Student: The target is an immunity protein 35 domain-containing protein from Burkholderiales, possibly just one domain of it.

Target sequence: MTTQHTADEAVQAYLRRLEQAMDNFGSALPVNANRPPHQLAITSIDEHDFGWVYFYDSAEYVKTGDFLHSLAGNAPVIVDRTTCKLYSCGTAHPVEYYVEEFRKGVRRPL

Starting minibinder: MMTYLEIFKKLRSEFIKKVDDPSAIDLLEELEEEFAKEDPDDEKLAELIEELEEKSDDSAIANGFVNALFQLLQEVKAEKN

Predicted starting complex, target first:
């Protein structure tokens, strides 16, 4: 049985890996030559019967409002209370769409 | 200064080294064809990136790649303004 503390730790670990991936791929874009490394922060957590939905954004964008730091896409993360597996939502639909896919068992875990 | 196509090819090369995802191949080809155009259609690029997001493996690597593609799309949009 997963606690919210354990879910928080899993999501933070995923966000650290996502930061590295975003920085690694982002280095191909010249506009990022002087951009500091990404720092992602959890902004809200919605609790459900199945677990939690974590929302996140750039820590610097939240702090400054500087659109240069805004995320181009920031899909929420679902955590299954039973398994502690994480599921990434997409950005093309409302979060409710991805929660429904998760409940149906059609999304693959991270 | 790199072209959009050159940037995309660098991104794609790094992605396929790290991820073996056959479902992404056709979408990556369509993206390459669009970035190769003199005036890429940003609405078509957005649709392709969204479809790639839906079809790719859910991983930090795949999600970081998609983020970089959306950022490149923002560059295409900014040039049109």
């Amino acid at each position: 049985m997963t606690t919210q503390h354990t879910a928080d730790e899993a999501v933070q670990a995923y966000l650290r890996r996502l930061e590295q991936a975003m920085d690694n791929f982002g280095s191909a874009l010249p506009v990022n030559a002087n951009r500091p490394p990404h720092q992602l922060a959890i902004t809200s957590i919605d609790e459900h019967d199945f677990g939690w939905v974590y929302f996140y954004d750039s820590a610097e964008y939240v702090k400054t409002g500087d659109f240069l730091h805004s995320l181009a896409g920031n899909a929420p993360v679902i955590v299954d209370r039973t398994t502690c597996k994480l599921y990434s939502c997409g950005t093309a639909h409302p979060v409710e769409y991805y929660v429904e896919e998760f409940r149906k068992g059609v999304r693959r875990p991270l | 200064m790199m072209t959009y196509l050159e940037i995309f090819k660098k991104l794609r090369s790094e992605f396929i080294k790290k991820v073996d995802d056959p479902s992404a191949i056709d979408l990556l080809e369509e993206l390459e064809e669009e970035f190769a155009k003199e005036d890429p259609d940003d609405e078509k690029l957005a649709e392709l990136i969204e479809e790639l997001e839906e079809k790719s493996d859910d991983s930090a690597i795949a999600n970081g790649f998609v983020n970089a593609l959306f950022q490149l799309l923002q560059e295409v949009k900014a040039e049109k303004n």

Tutor: Every structure and binding outcome here is predicted, not measured.

Student: Are E53L and A60F likely to hurt binding? Binder Glu53 hydrogen-bonds to target Thr91 and rests against Gly90, while Ala60 contacts target Tyr14 and Arg17.

Tutor: Yes, predicted binding falls sharply. Phe60 keeps the same partners, but Leu53 only grazes the target, and binder Asn63 loses its bond to target Ser88. Leucine's side chain cannot hydrogen-bond, which may explain part of the loss.

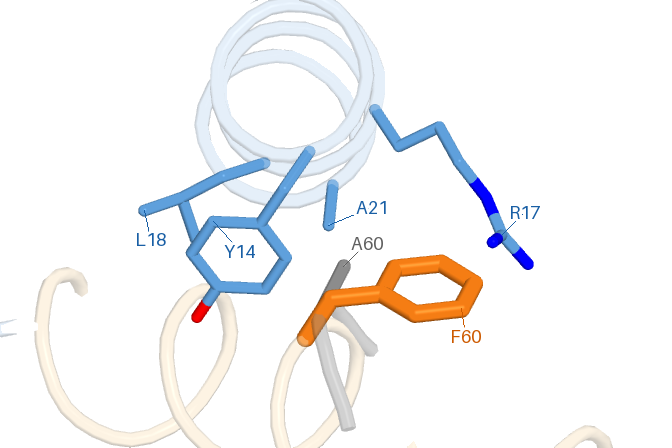
A60F beside target Tyr14, Arg17, Leu18 and Ala21, with the old side chain gray, the new one orange and target residues blue. The close-ups each come from a single predicted structure, whose polar contacts are dashed; the text counts only contacts that most of the models share.

Student: G64I with Q74N: good idea or bad? Binder Gly64 lightly touches target Leu18, Ala21, Met22 and Phe25, and Gln74 brushes target Ala72.

Tutor: Bad, by a wide predicted margin, and no reliable bound structure emerges. Glycine may let the helices sit close, leaving no room for isoleucine, though Q74N could contribute.

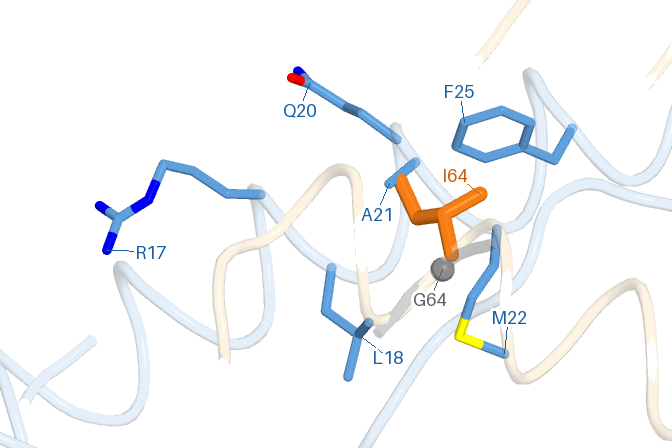
G64I laid onto the earlier design's pose, near target Leu18, Ala21, Met22 and Phe25.

Student: Are K10Y and E54F favourable? Binder Lys10 rests on target Ala28, and Glu54 lies near the similarly charged target Glu101.

Tutor: No, they are predicted to be strongly unfavourable. Tyr10 still meets Ala28, Phe54 only skims target Val106, Arg107 and Arg108, and binder Glu53 loses its bond to target Thr91's backbone. That disturbance may outweigh any relief from charge repulsion.

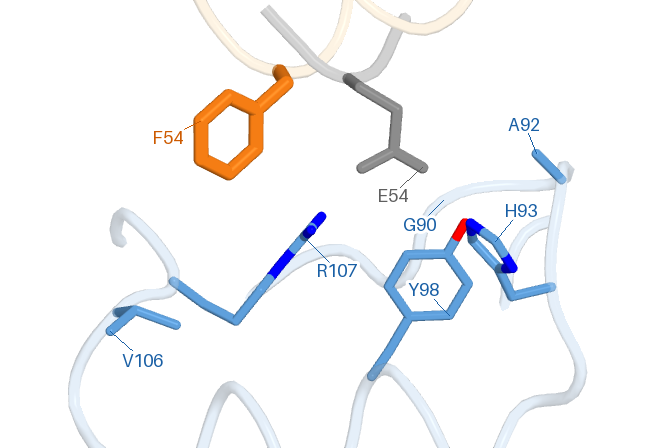
E54F with target Tyr98, Val106 and Arg107.

Student: Would E53L with Q71I weaken the interaction? Binder Glu53 bonds to target Thr91, while Gln71 bonds to target Asn32 and leans on Leu29.

Tutor: Yes, it is expected to weaken. Leu53 sits against target Gly90 and Thr91, and Ile71 against Leu29, but both positions lose their hydrogen bonds. Nonpolar contact seems a poor replacement.

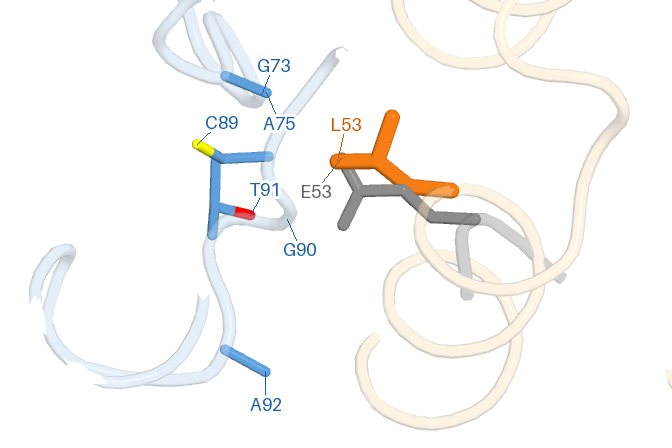
E53L beside target Gly90, Thr91 and Ala92.

Student: Is combining F15R, E53M and D58P a good idea? Binder Phe15 contacts target Phe25, Glu53 bonds to target Thr91, and Asp58 touches target Leu110.

Tutor: No, the prediction is far worse, with no dependable placement of the binder. Putting a charge against Phe25 or removing the polar group at 53 could be responsible, but the mutations cannot be separated.

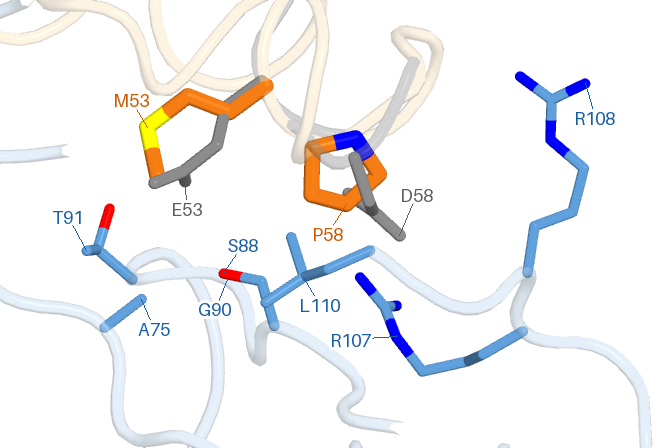
E53M and D58P laid onto the earlier design's pose, near target Thr91, Arg108 and Leu110.

Student: Do E53Q and A68I favour binding? Binder Glu53 has those Thr91 bonds, and Ala68 touches target Phe25.

Tutor: Yes, predicted binding improves, making this the best design so far. Gln53 keeps the Thr91 bonds and adds one to target Gly73's backbone, as does binder Asn67. Ile68 nestles among target Met22, Phe25, Gly26 and Leu29. An amide can both donate and accept hydrogen bonds, and isoleucine fills more hydrophobic space, so either mutation may help.

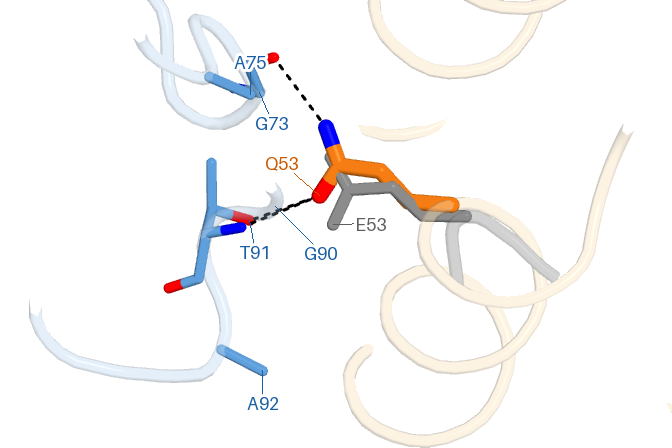
E53Q with target Gly73, Gly90 and Thr91.

Student: Building on that, would Q71K and L72A hurt? Binder Gln71 contacts target Asn32 and Leu29, and Leu72 just reaches Leu29.

Tutor: Yes, modelled binding drops. Lys71 trades its partners for the backbone of target Leu68 and Ser70, while Ala72 still grazes Leu29. Losing the Asn32 bond may matter, as may shrinking a leucine that could support the binder's fold.

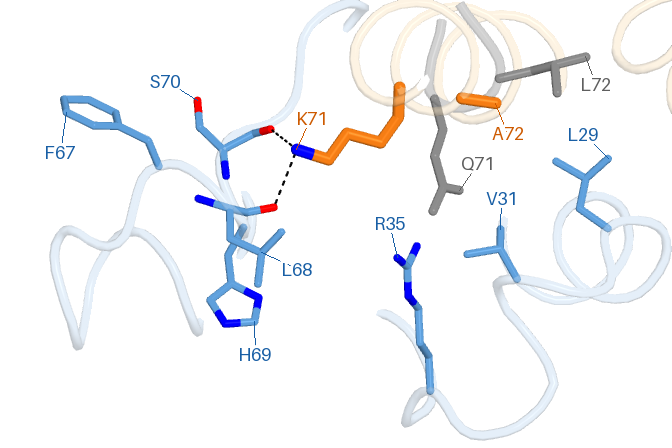
Q71K and L72A near target Leu29, Leu68 and Ser70.

Student: F15L, N67F and F70Y: good or bad? Binder Phe15 meets target Phe25, Asn67 touches target Met22 and bonds to Gly73, and Phe70 covers target Ala72 and Gly73.

Tutor: Bad; computed binding declines. Leu15 and Tyr70 keep their partners, and Phe67 spreads onto target Leu18, Tyr56 and Leu71, among others. However, its position's Gly73 bond disappears, as does binder Gln53's bond to Thr91's backbone. The bulky ring may disrupt this polar network.

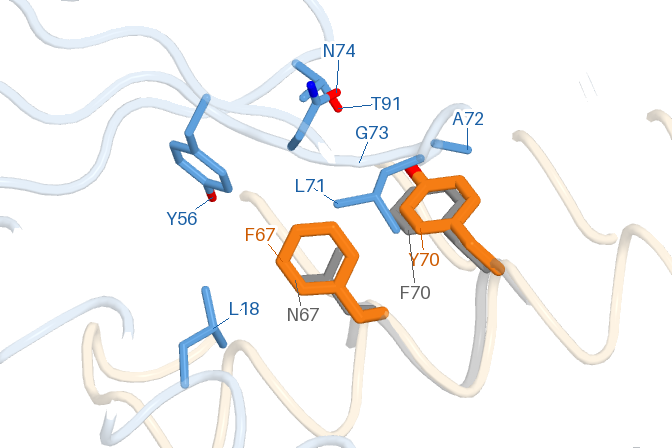
N67F and F70Y among target Leu18, Tyr56, Leu71, Ala72 and Gly73.

Student: Are Q53L, F65Y and Q71A favourable? Binder Gln53 bonds to target Gly73 and Thr91, Phe65 contacts target Phe25, and Gln71 bonds to target Asn32.

Tutor: No, they are predicted to be very unfavourable, and the binder's placement is uncertain. Stripping hydrogen-bonding groups from both 53 and 71 is a plausible cause, though Tyr65's hydroxyl could also fit poorly.

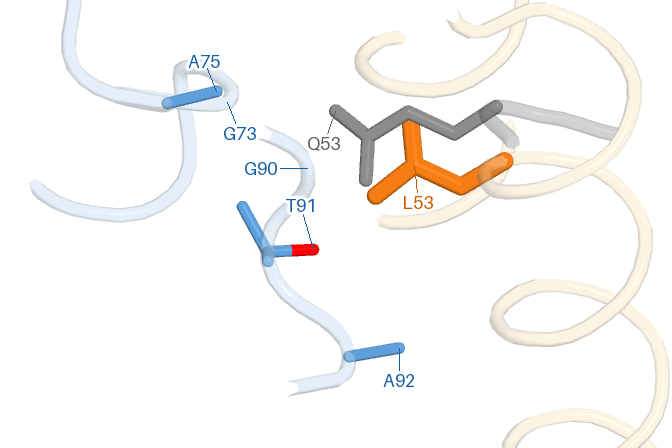
Q53L near target Gly73, Gly90 and Thr91.

Student: Is Q53L with A60I and F70S likely to do harm? Binder Gln53 bonds to target Gly73 and Thr91, Ala60 meets target Tyr14 and Arg17, and Phe70 covers target Ala72 and Gly73.

Tutor: Yes, the predicted loss is large. Leu53 makes only glancing contact, Ser70 no longer reaches Gly73, and Ile60 gains no partners. Binder Glu54 and Asn63 also lose bonds to target Tyr98 and Tyr14, respectively. Leu53 keeps recurring in weaker variants, which suggests a need for polarity there, although it never appears alone.

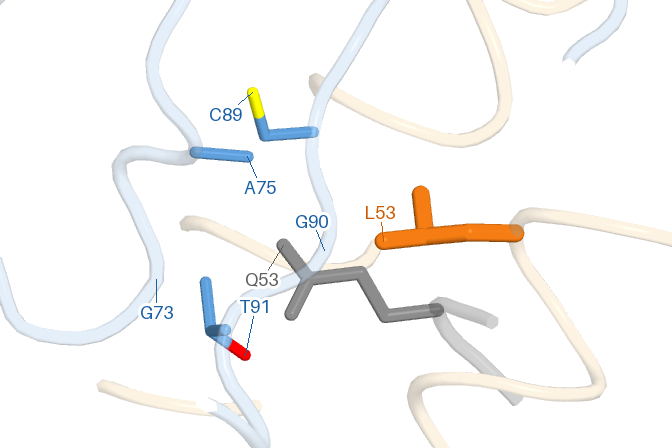
Q53L beside target Gly73, Cys89, Gly90 and Thr91.

Student: Are K10G, F15Y and E75Q a good idea? Their original side chains touch target Ala28, Phe25 and Val31, respectively.

Tutor: Neither good nor bad: predicted binding holds steady, so they are not kept. Gly10 loses contact, Tyr15 stays on Phe25 and Gln75 on Val31, while binder Gln71 swaps target Leu29 for a bond to His38. Lys10's contact seems dispensable, and the other replacements preserve shape.

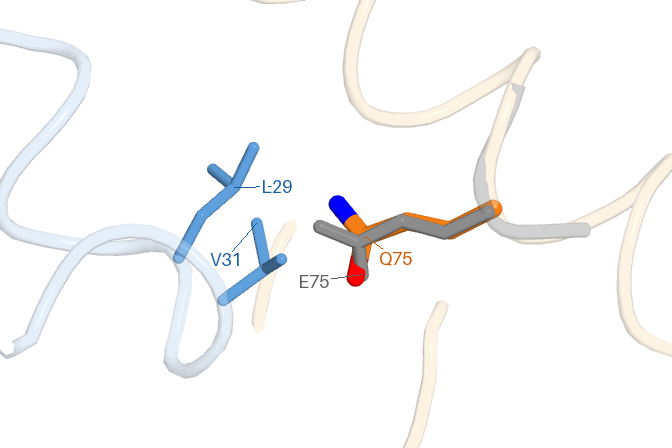
E75Q beside target Leu29 and Val31.

Student: Would D58P, N63E and K77I be favourable? Binder Asp58 now only skims the target around Arg108 and Leu110, Asn63 bonds to target Tyr14, and Lys77 has no lasting contact.

Tutor: Yes, predicted binding strengthens, and this becomes the best design so far. Pro58 settles against Arg108 and Leu110, Glu63 bonds to target Ser88 instead, and Ile77 stays off the interface. Proline may stiffen the loop, and glutamate's length may suit Ser88. Neither earns sole credit, particularly as D58P also appeared in a much weaker variant.

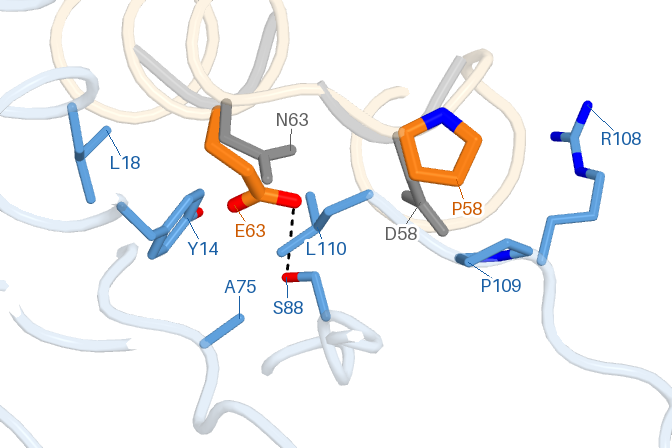
N63E and D58P with target Tyr14, Ser88, Arg108 and Leu110.

Student: From there, would E14V, F15L and E75K hurt? Binder Glu14 and Phe15 flank target Phe25, and Glu75 touches target Val31.

Tutor: Yes, severely, according to the prediction. Val14 and Leu15 still touch Phe25, and Val14 adds target Asn24, but Lys75 leaves Val31 and binder Leu11 leaves target Leu29. Smaller side chains may cradle Phe25 less well, though the contacts hardly explain so large a drop.

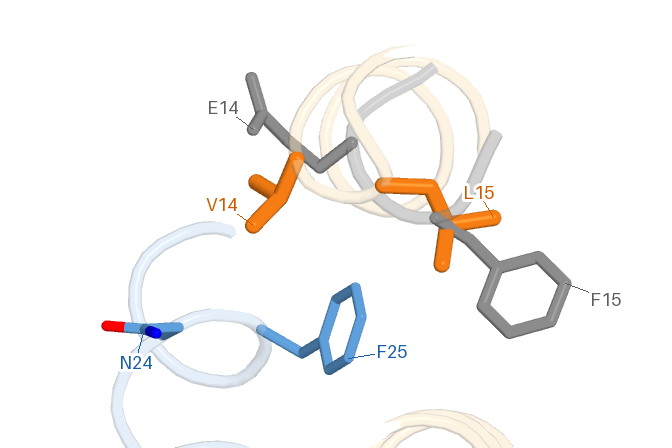
E14V and F15L beside target Asn24 and Phe25.

Student: D39N with Q71E: good or bad? Binder Asp39 makes no persistent target contact, while Gln71 meets target Leu29 and bonds to Asn32.

Tutor: Neither; expected binding is about the same, and the best design so far stands. Asn39 remains uninvolved. Glu71 gives up Leu29 but bonds to target Asn32 and His38, probably because it retains glutamine's reach and ability to accept hydrogen bonds.

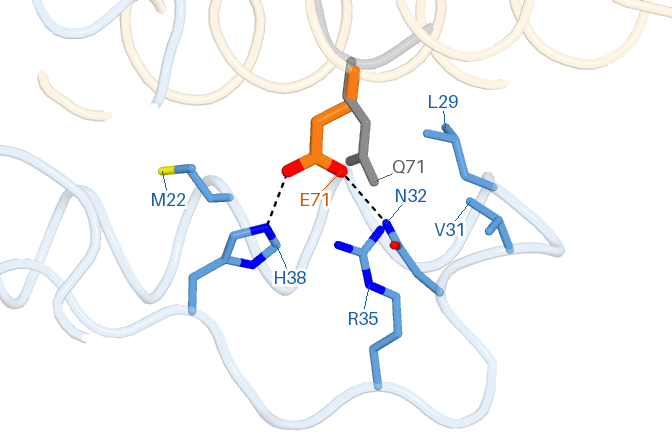
Q71E with target Leu29, Asn32 and His38.

Student: Are I7P, S59A and F65Y favourable? Binder Ile7 rests on target Leu29 and Pro30, Ser59 brushes target Leu110, and Phe65 contacts target Phe25.

Tutor: No, the prediction is much worse and offers no trustworthy complex. Proline could distort the binder's first helix. Both variants carrying F65Y lack a reliable pose, so it is also suspect.

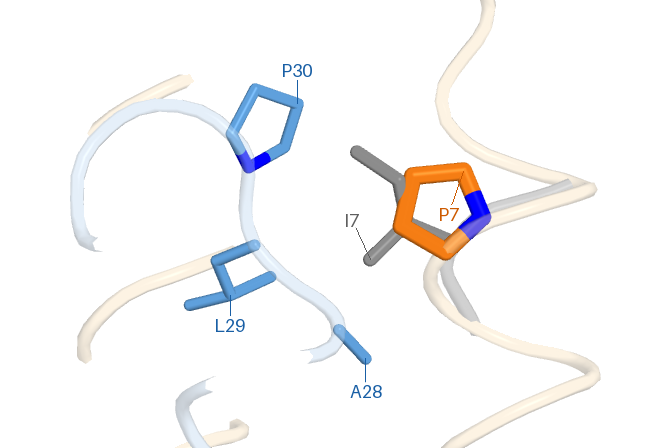
I7P near target Ala28, Leu29 and Pro30.

Student: Would D57E, I61E and Q71E harm the interaction? Binder Asp57 forms a salt bridge with target Arg108, Ile61 contacts target Phe25, and Gln71 bonds to target Asn32.

Tutor: No, predicted binding is roughly unchanged, and they are not adopted. Glu57 preserves the salt bridge, and Glu71 again bonds to target Asn32 and His38. Glu61 only grazes Phe25, but binder Lys18 now contacts that ring, perhaps compensating.

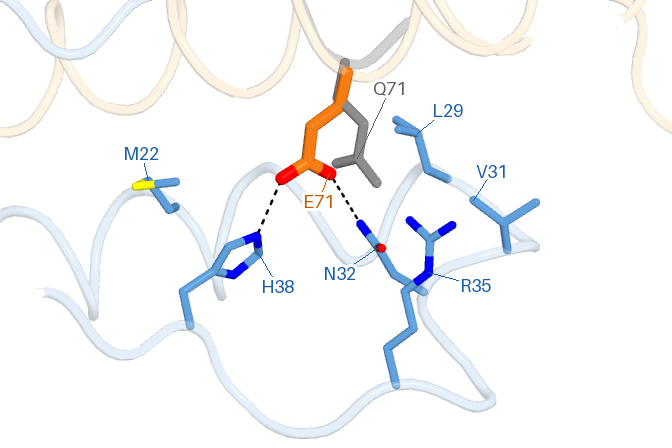
Q71E near target Asn32, Arg35 and His38.

Student: Which design is best overall, and what does this target want?

Tutor: The best carries E53Q, D58P, N63E, A68I and K77I. It is predicted to bind better than the start, with a confidently modelled interface.

Final sequence: MMTYLEIFKKLRSEFIKKVDDPSAIDLLEELEEEFAKEDPDDEKLAELIEELQEKSDPSAIAEGFVNILFQLLQEVIAEKN

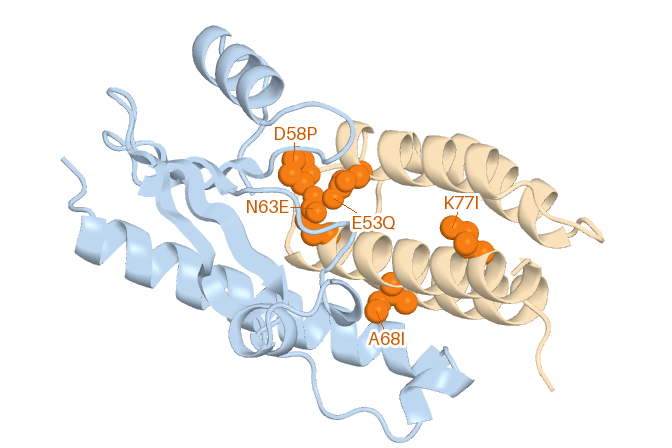
The final complex, with the target pale blue, the binder pale orange and side chains that differ from the start as orange spheres.

Tutor: The predictions favour hydrophobic cover over target Phe25 and Leu29, supplied by binder Ile7, Leu11, Phe65 and Ile68, with an aromatic ring at 15. Nearby, glycine at 64 probably leaves needed room, and Phe70 covers target Ala72 and Gly73.

They also favour specific polar partners on the binder: glutamine at 53 for target Gly73 and Thr91, asparagine at 67 for Gly73, and glutamine or glutamate at 71 for Asn32. The best design also has an acid at 57 facing target Arg108, Pro58 against Leu110 and Glu63 reaching Ser88.

Because mutations came in groups, individual blame remains tentative. Still, the predictions argue against nonpolar replacements at 53, 67 or 71, bulk at 60 or 64, leucine or arginine at 15, tyrosine at 65 and proline at 7.